# Designing a minibinder against a baculovirus 11.5 kDa protein

The target is the uncharacterized 11.5 kDa protein in the IAP2-VLF1 intergenic region of Autographa californica nuclear polyhedrosis virus.

Target sequence: MNTSVDVVTKLIHLQNNVLDIMREVDQYLNSDTPDYTIESLNAPGKQFDFLDEMLTKKLIESNAIVFDEKSKNLKIIHNNINMCLNWCINLITIKHYVQ

Starting binder sequence: MTKEEEKELADKITKLRKKLEKLSAEFEKEALELAKTGKDPKRLKELLAELRALRPEILEVVKEGEEFIKKIMQ

Folding the sequences together gives this model.
């Protein structure tokens, strides 16, 4: 199997996941409801915990990608994905802290 | 994608990363102060607003990254 194709596939997957998570982060940031509503306290859908888990999971996936000389030019996309993930983490962490 | 376009995208990502690093460092400082004093989190709310204001630039580089991937897939 071609290593460059494998890296591209992983990066496409992560990019799509990041876009989905950014939409969920937008919903969390615009929420007037506290993070621990009655349903959110007892359900897996608790907004902060859910987003934190998803973002952590995607960072682990991203950090596991191995680049070689053939895939070196793909590092720019990897850097972009990591920057977006870190931006999302900062957003939800601060929002959670100030609620 | 040309080498010039790649450099421009890389520069945009670097600029955003530096902004994030600065805001993250400020957050850590302000969170520690809040933990010690229990004071009003006004600066933290300002930091949240500064982070949210980065959204247009973040979306721009995401879209540029999508176009880069599409060219590779062709």
């Amino acid at each position: 199997m071609n290593t460059s194709v494998d890296v591209v596939t992983k990066l496409i997957h992560l990019q799509n996941n990041v876009l989905d998570i950014m939409r969920e982060v937008d919903q969390y940031l615009n929420s007037d409801t506290p993070d621990y509503t009655i349903e959110s306290l007892n359900a897996p859908g608790k907004q902060f915990d859910f987003l934190d888990e998803m973002l952590t999971k995607k960072l682990i996936e991203s950090n596991a990608i191995v680049f070689d000389e053939k895939s070196k030019n793909l590092k720019i996309i990897h850097n972009n994905i990591n920057m977006c993930l870190n931006w999302c983490i900062n957003l939800i962490t601060i929002k959670h802290y100030v609620q | 994608m040309t080498k010039e376009e790649e450099k421009e995208l890389a520069d945009k990502i670097t600029k955003l990363r530096k902004k994030l690093e600065k805001l993250s460092a400020e957050f850590e400082k302000e969170a520690l102060e809040l933990a010690k004093t229990g004071k009003d989190p006004k600066r933290l709310k300002e930091l949240l607003a500064e982070l949210r204001a980065l959204r247009p630039e973040i979306l721009e580089v995401v879209k540029e990254g999508e176009e880069f991937i599409k060219k590779i897939m062709q």

All structures and binding outcomes described here are computed predictions, not measurements.

1. What happens when the binder's second helix takes I58G and F68L? The pair is predicted to be very harmful, and the starting design stays. Originally, Ile58 rests on the target's Met83 and Trp87, and Phe68 on its Ile76 and Ile77; afterward the binder cannot be placed reliably. Glycine removes a hydrophobic side chain and tends to loosen a helix, a plausible cause, though the substitutions are not tested separately.

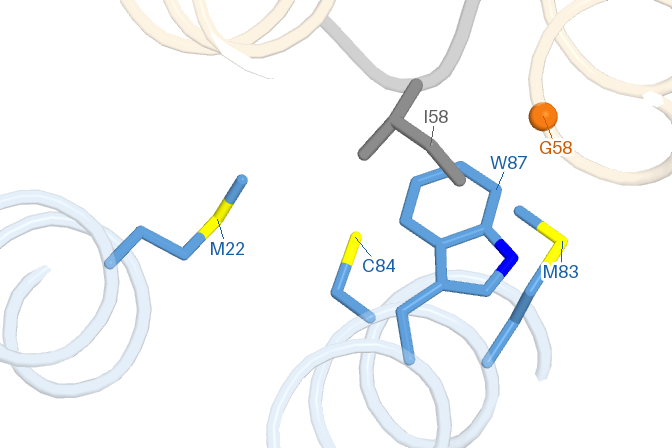
I58G beside target Met83 and Trp87, with the old side chain gray, the new residue orange and target residues blue. In every panel, a dashed line is a polar contact in that particular model; the text follows the consensus of the predictions, so the two can differ.

2. How about L48M and L54W, on the same helix? This design is predicted to be harmful and is set aside. Leu48 meets target Leu91, Ile94 and Lys95, whereas methionine misses Leu91. Position 54 only grazes target Trp87, whether leucine or tryptophan. The branched leucine may fit better at 48, and the added ring finds little to hold.

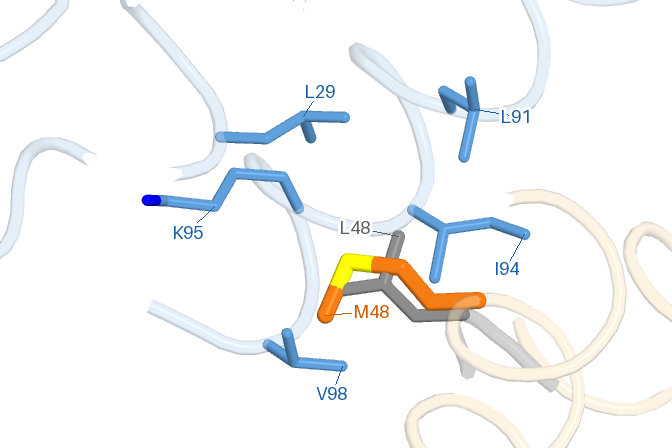
L48M with target Leu91, Ile94 and Lys95.

3. Suppose I13F in the first helix joins R52Q in the second? The predicted effect is harmful, so neither is kept. Ile13 lies against target Ile76, Asn79 and Asn80, while phenylalanine, perhaps too bulky here, merely brushes Asn80 and Met83. Gln52 retains arginine's contact with target Leu29 but loses its hydrogen bond to Asn30.

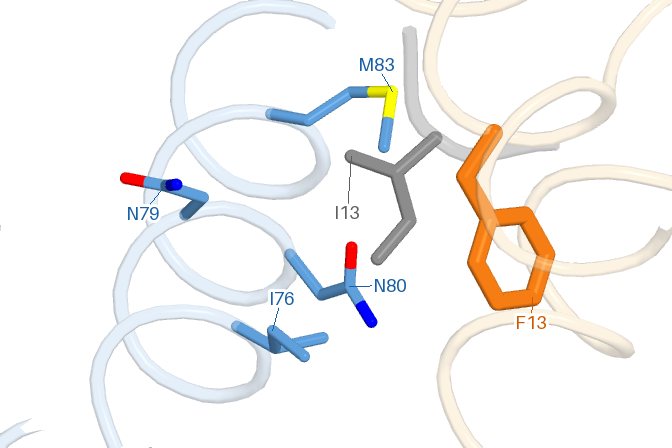
I13F with target Ile76, Asn79, Asn80 and Met83.

4. What does R55Q do alongside I58G? Together they are predicted to be very harmful, and both are dropped. Arg55 forms a salt bridge with target Asp26 and leans on Trp87, which the binder's Ile58 also touches. The altered binder has no dependable modelled position. Losing a charge and hydrophobic packing at once could explain this, but their shares are unknown.

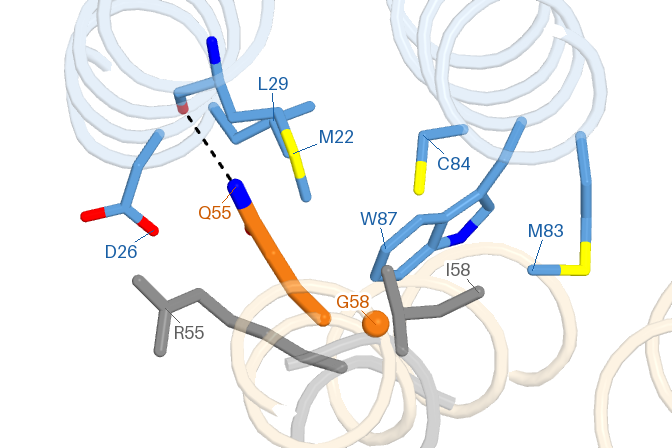
R55Q and I58G with target Asp26, Met83 and Trp87.

5. And if Ile58 stays while R55N and F68I go in? Again the prediction is very harmful, leaving the starting design in place. No trustworthy complex emerges. Short, neutral asparagine cannot reproduce the salt bridge to target Asp26, and isoleucine presents a different shape to target Ile76 and Ile77. Either could matter.

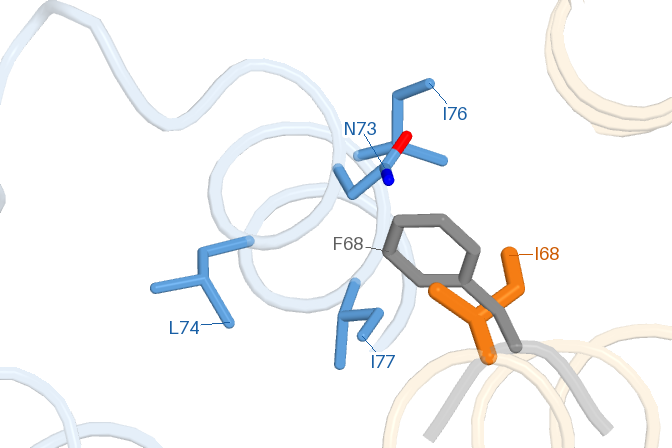
F68I with target Asn73, Leu74, Ile76 and Ile77.

6. Where do K45N and R52K, both on the second helix, lead? They are predicted to be harmless, but bring no gain and are not adopted. Asn45 gives up most of lysine's contact with target Val98. Lys52 still reaches target Leu29, without the hydrogen bond to Asn30, which suggests that this bond is dispensable.

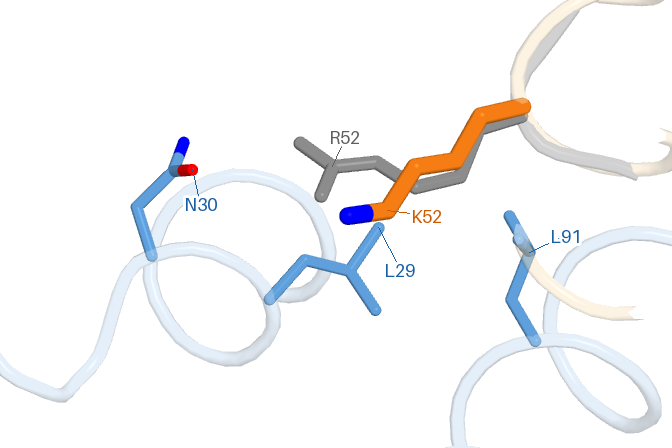
R52K with target Leu29, Asn30 and Leu91.

7. What if R52K comes with K29T instead? This too is predicted to be harmless, and the best design so far is unchanged. Binder position 29, on the first helix, has no lasting target contact as lysine or threonine. Lys52 again keeps target Leu29 and loses Asn30, so a long, positive side chain seems an adequate stand-in for arginine.

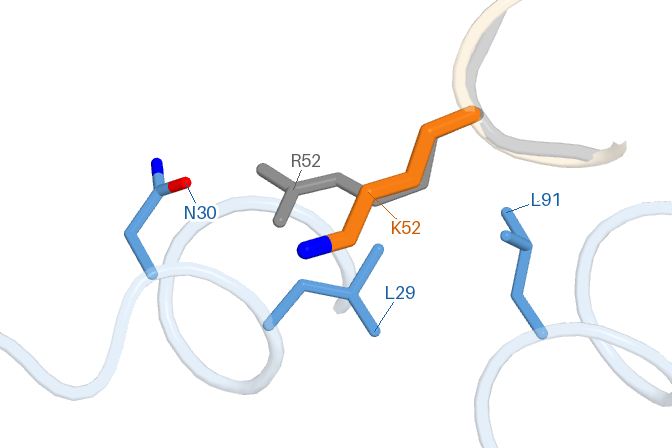
R52K near target Leu29, Asn30 and Leu91.

8. How does R52K fare with V61I? The combination is predicted to be harmful and is discarded. Ile61, on the second helix, preserves valine's packing and backbone hydrogen bond with target Asn80 and adds Met83. However, binder Ile58 loses Met83, and Lys52 now hardly reaches target Leu29. Since R52K is tolerated in other designs, crowding by the larger isoleucine is a reasonable suspicion.

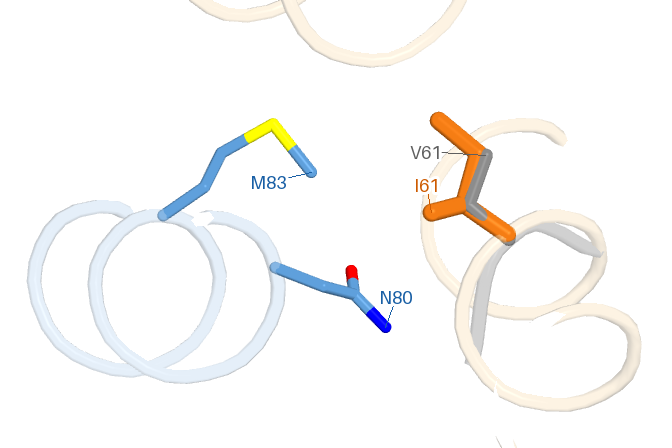
V61I with target Asn80 and Met83.

9. What comes of enlarging two first-helix residues through A10L and L16Y? The change is predicted to be harmless, with no advantage to carry forward. Leu10 only skims target Ile76, where alanine sits snugly, and Tyr16 keeps leucine's contact with target Met83. Binder Arg17 gains a hydrogen bond to target Asn79 while Arg55 loses its salt bridge to target Asp26, so gains and losses may cancel.

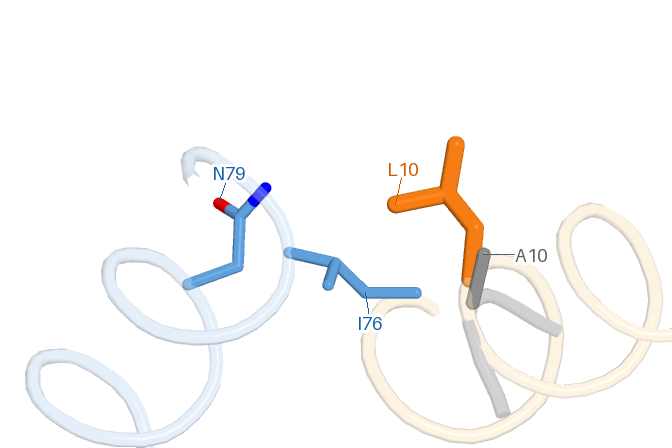
A10L with target Ile76 and Asn79.

10. What about shortening two side chains, with L20V and R52T? A slightly harmful effect is predicted, and the starting design remains. Leu20, on the first helix, spans target Met83 and Trp87; valine reaches only Trp87. Thr52 loses the bond to target Asn30 and scarcely meets Leu29, and binder Arg55 loses its salt bridge. Reduced reach may account for the small cost.

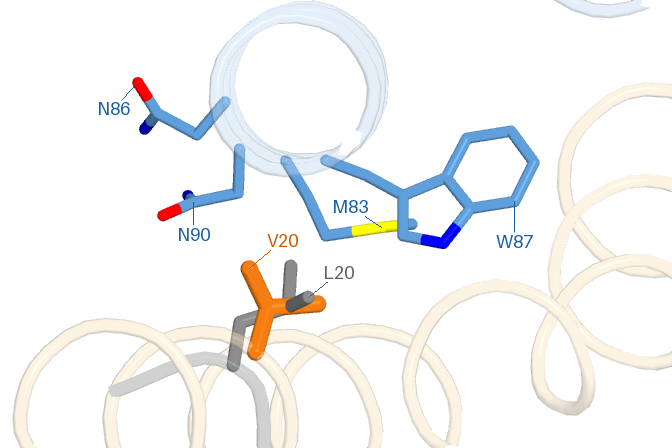
L20V with target Met83 and Trp87.

11. And L20V paired with F27W, further along the first helix? This pair is predicted to be helpful, making a new best design so far. Val20 again holds only target Trp87. Phe27 lies on target Thr93, Ile94 and Tyr97; tryptophan keeps Thr93 and Ile94 and adds a hydrogen bond to Asn90. Its ring NH offers a donor that phenylalanine's ring lacks, a plausible benefit, although F27W is never tested alone. Binder Arg52 also gains a salt bridge to target Asp26.

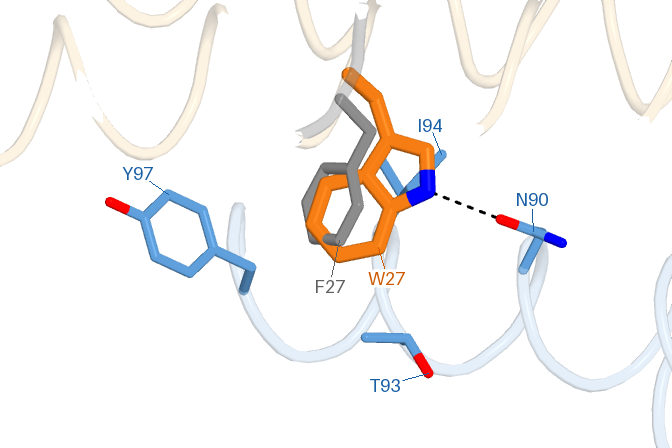
F27W with target Asn90, Thr93, Ile94 and Tyr97.

12. With Val20 and Trp27 in place, what do S24D and E28A do on the first helix? They are predicted to be harmless, and are not retained. Ser24 hydrogen-bonds to target Asn90, whereas aspartate simply rests against it. Position 28 makes no consistent target contact either way. Binder Arg17 gains a bond to target Asn79, perhaps offsetting the loss of Arg52's salt bridge.

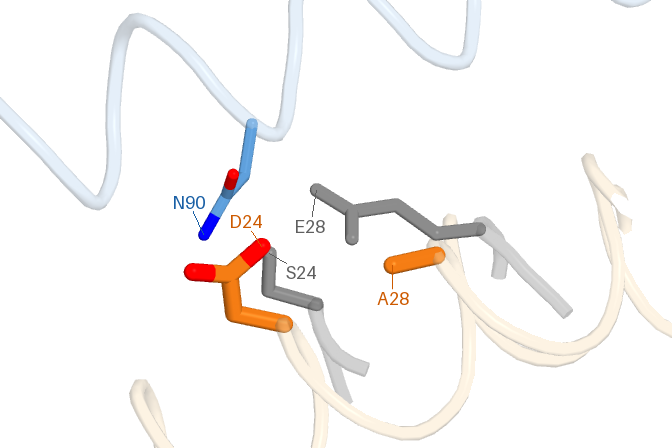
S24D and E28A with target Asn90.

13. How do L44I and L54I, which only move a side-chain branch, turn out? The prediction is again harmless, and the best design so far stands. On the second helix, Ile44 covers target Tyr97 and Val98 as leucine does, and position 54 stays at the fringe of target Trp87. Binder Trp27 trades its bond to target Asn90 for packing on Tyr97, so that bond appears replaceable.

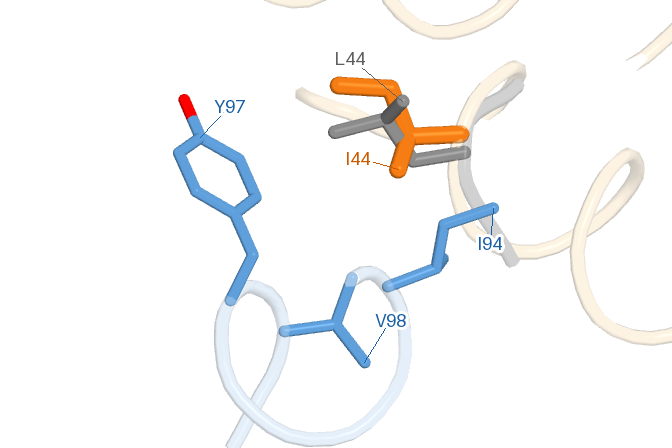
L44I with target Ile94, Tyr97 and Val98.

14. What follows from L9E with E28A, both in the first helix? The pair is predicted to be helpful, and both join the best design so far. Leu9 touches target Ile76, but Glu9 has no steady partner, and position 28 has none before or after. Binder Ile13 lets go of target Ile76, Asn79 and Asn80, while binder Ile58 and Val62 gain target Cys84. The binder may settle more onto its second helix, but contacts at the substituted positions do not explain the gain.

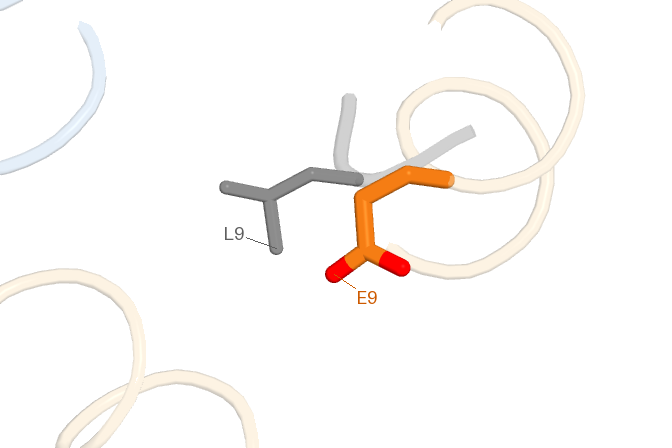
L9E, with the old binder laid onto the new pose and no target residue close enough to draw.

15. What happens with L34V in the first helix and V62R in the second? These are predicted to be very harmful, and neither survives. Beforehand, Leu34 meets target Tyr97, and Val62 sits against target Leu19 and Cys84; afterward no binding arrangement is convincing. A long, charged arginine probably suits that nonpolar patch poorly, though shortening Leu34 may contribute.

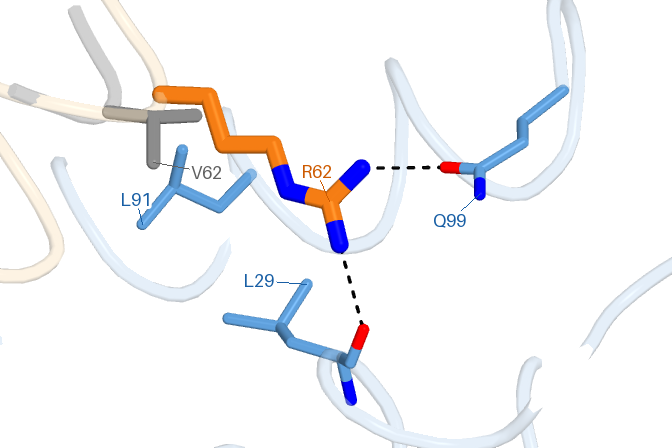
V62R, with the old binder laid onto the new pose and target Leu29, Leu91 and Gln99 drawn.

16. How do E66H and F68T, near the end of the second helix, play out? They are predicted to be helpful and enter the best design so far. Glu66 only grazes target Gln15, Asn16 and Leu19, while histidine settles against Gln15. Thr68 keeps phenylalanine's contact with target Ile77 but releases Asn73. A ring at 66 and less bulk at 68 may together seat the helix better, and binder Trp27 regains its bond to target Asn90.

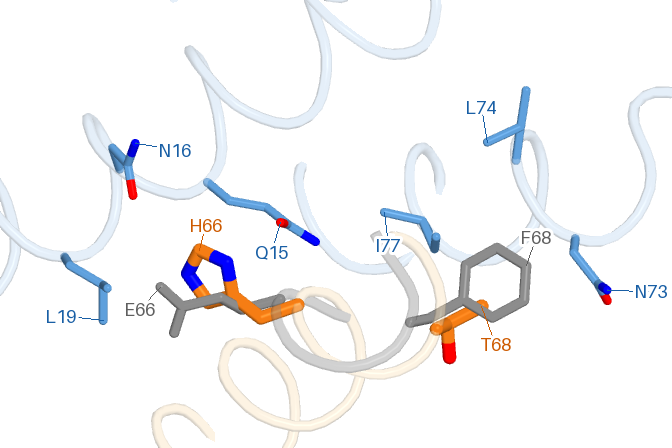
E66H and F68T with target Gln15, Asn73 and Ile77.

17. What if S24D is now combined with T68F? The result is predicted to be harmful, so Ser24 and Thr68 stay. Asp24 keeps the hydrogen bond to target Asn90 and adds packing there, and Phe68 recovers target Asn73. Yet binder Trp27 loses its bond to Asn90, and binder Arg55 and Ile58 lose target Met22. Given the earlier tolerance of S24D, phenylalanine's bulk is the likelier cause, though this is not isolated.

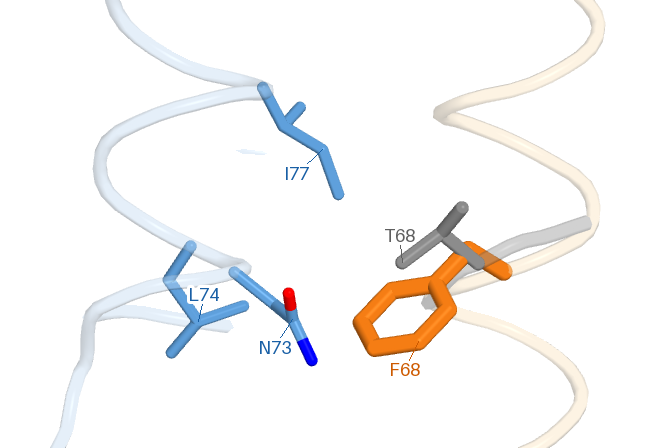
T68F with target Asn73, Leu74 and Ile77.

The best design overall is design 16, which carries L9E, L20V, F27W, E28A, E66H and F68T and is predicted to be far better than the start.

Final binder sequence: MTKEEEKEEADKITKLRKKVEKLSAEWAKEALELAKTGKDPKRLKELLAELRALRPEILEVVKEGHETIKKIMQ

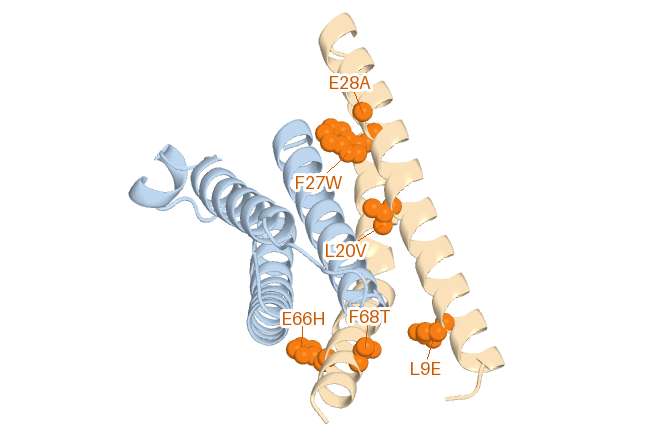
The final complex, with the target pale blue, the binder pale orange and side chains that differ from the start as orange spheres.

So what does this target want from a binder? The predictions favor a hydrophobic stripe along the binder's second helix: Leu48 against target Leu91 and Ile94, Ile58 against Met22, Cys84 and Trp87, Val62 against Leu19 and Cys84, and Ile69 against Leu11, Ile12 and Ile77. Beside it they favor long, positive side chains, with arginine or lysine at 52 near target Leu29 and arginine at 55 over target Trp87, although no particular salt bridge appears essential.

They also favor three pairs in the binder, each supported only as a pair. Compact Val20 goes with Trp27, an aromatic that can hydrogen-bond to target Asn90. His66 goes with small Thr68, facing target Gln15 and Ile77. Glu9 goes with Ala28, though neither steadily touches the target.

The predictions most strongly disfavor designs with glycine at binder position 58, a neutral amide at 55 or arginine at 62, and more mildly those with added bulk at 13 or 61, or Met48 with Trp54. Each of these is seen only alongside another substitution, so they are cautions rather than separately established rules.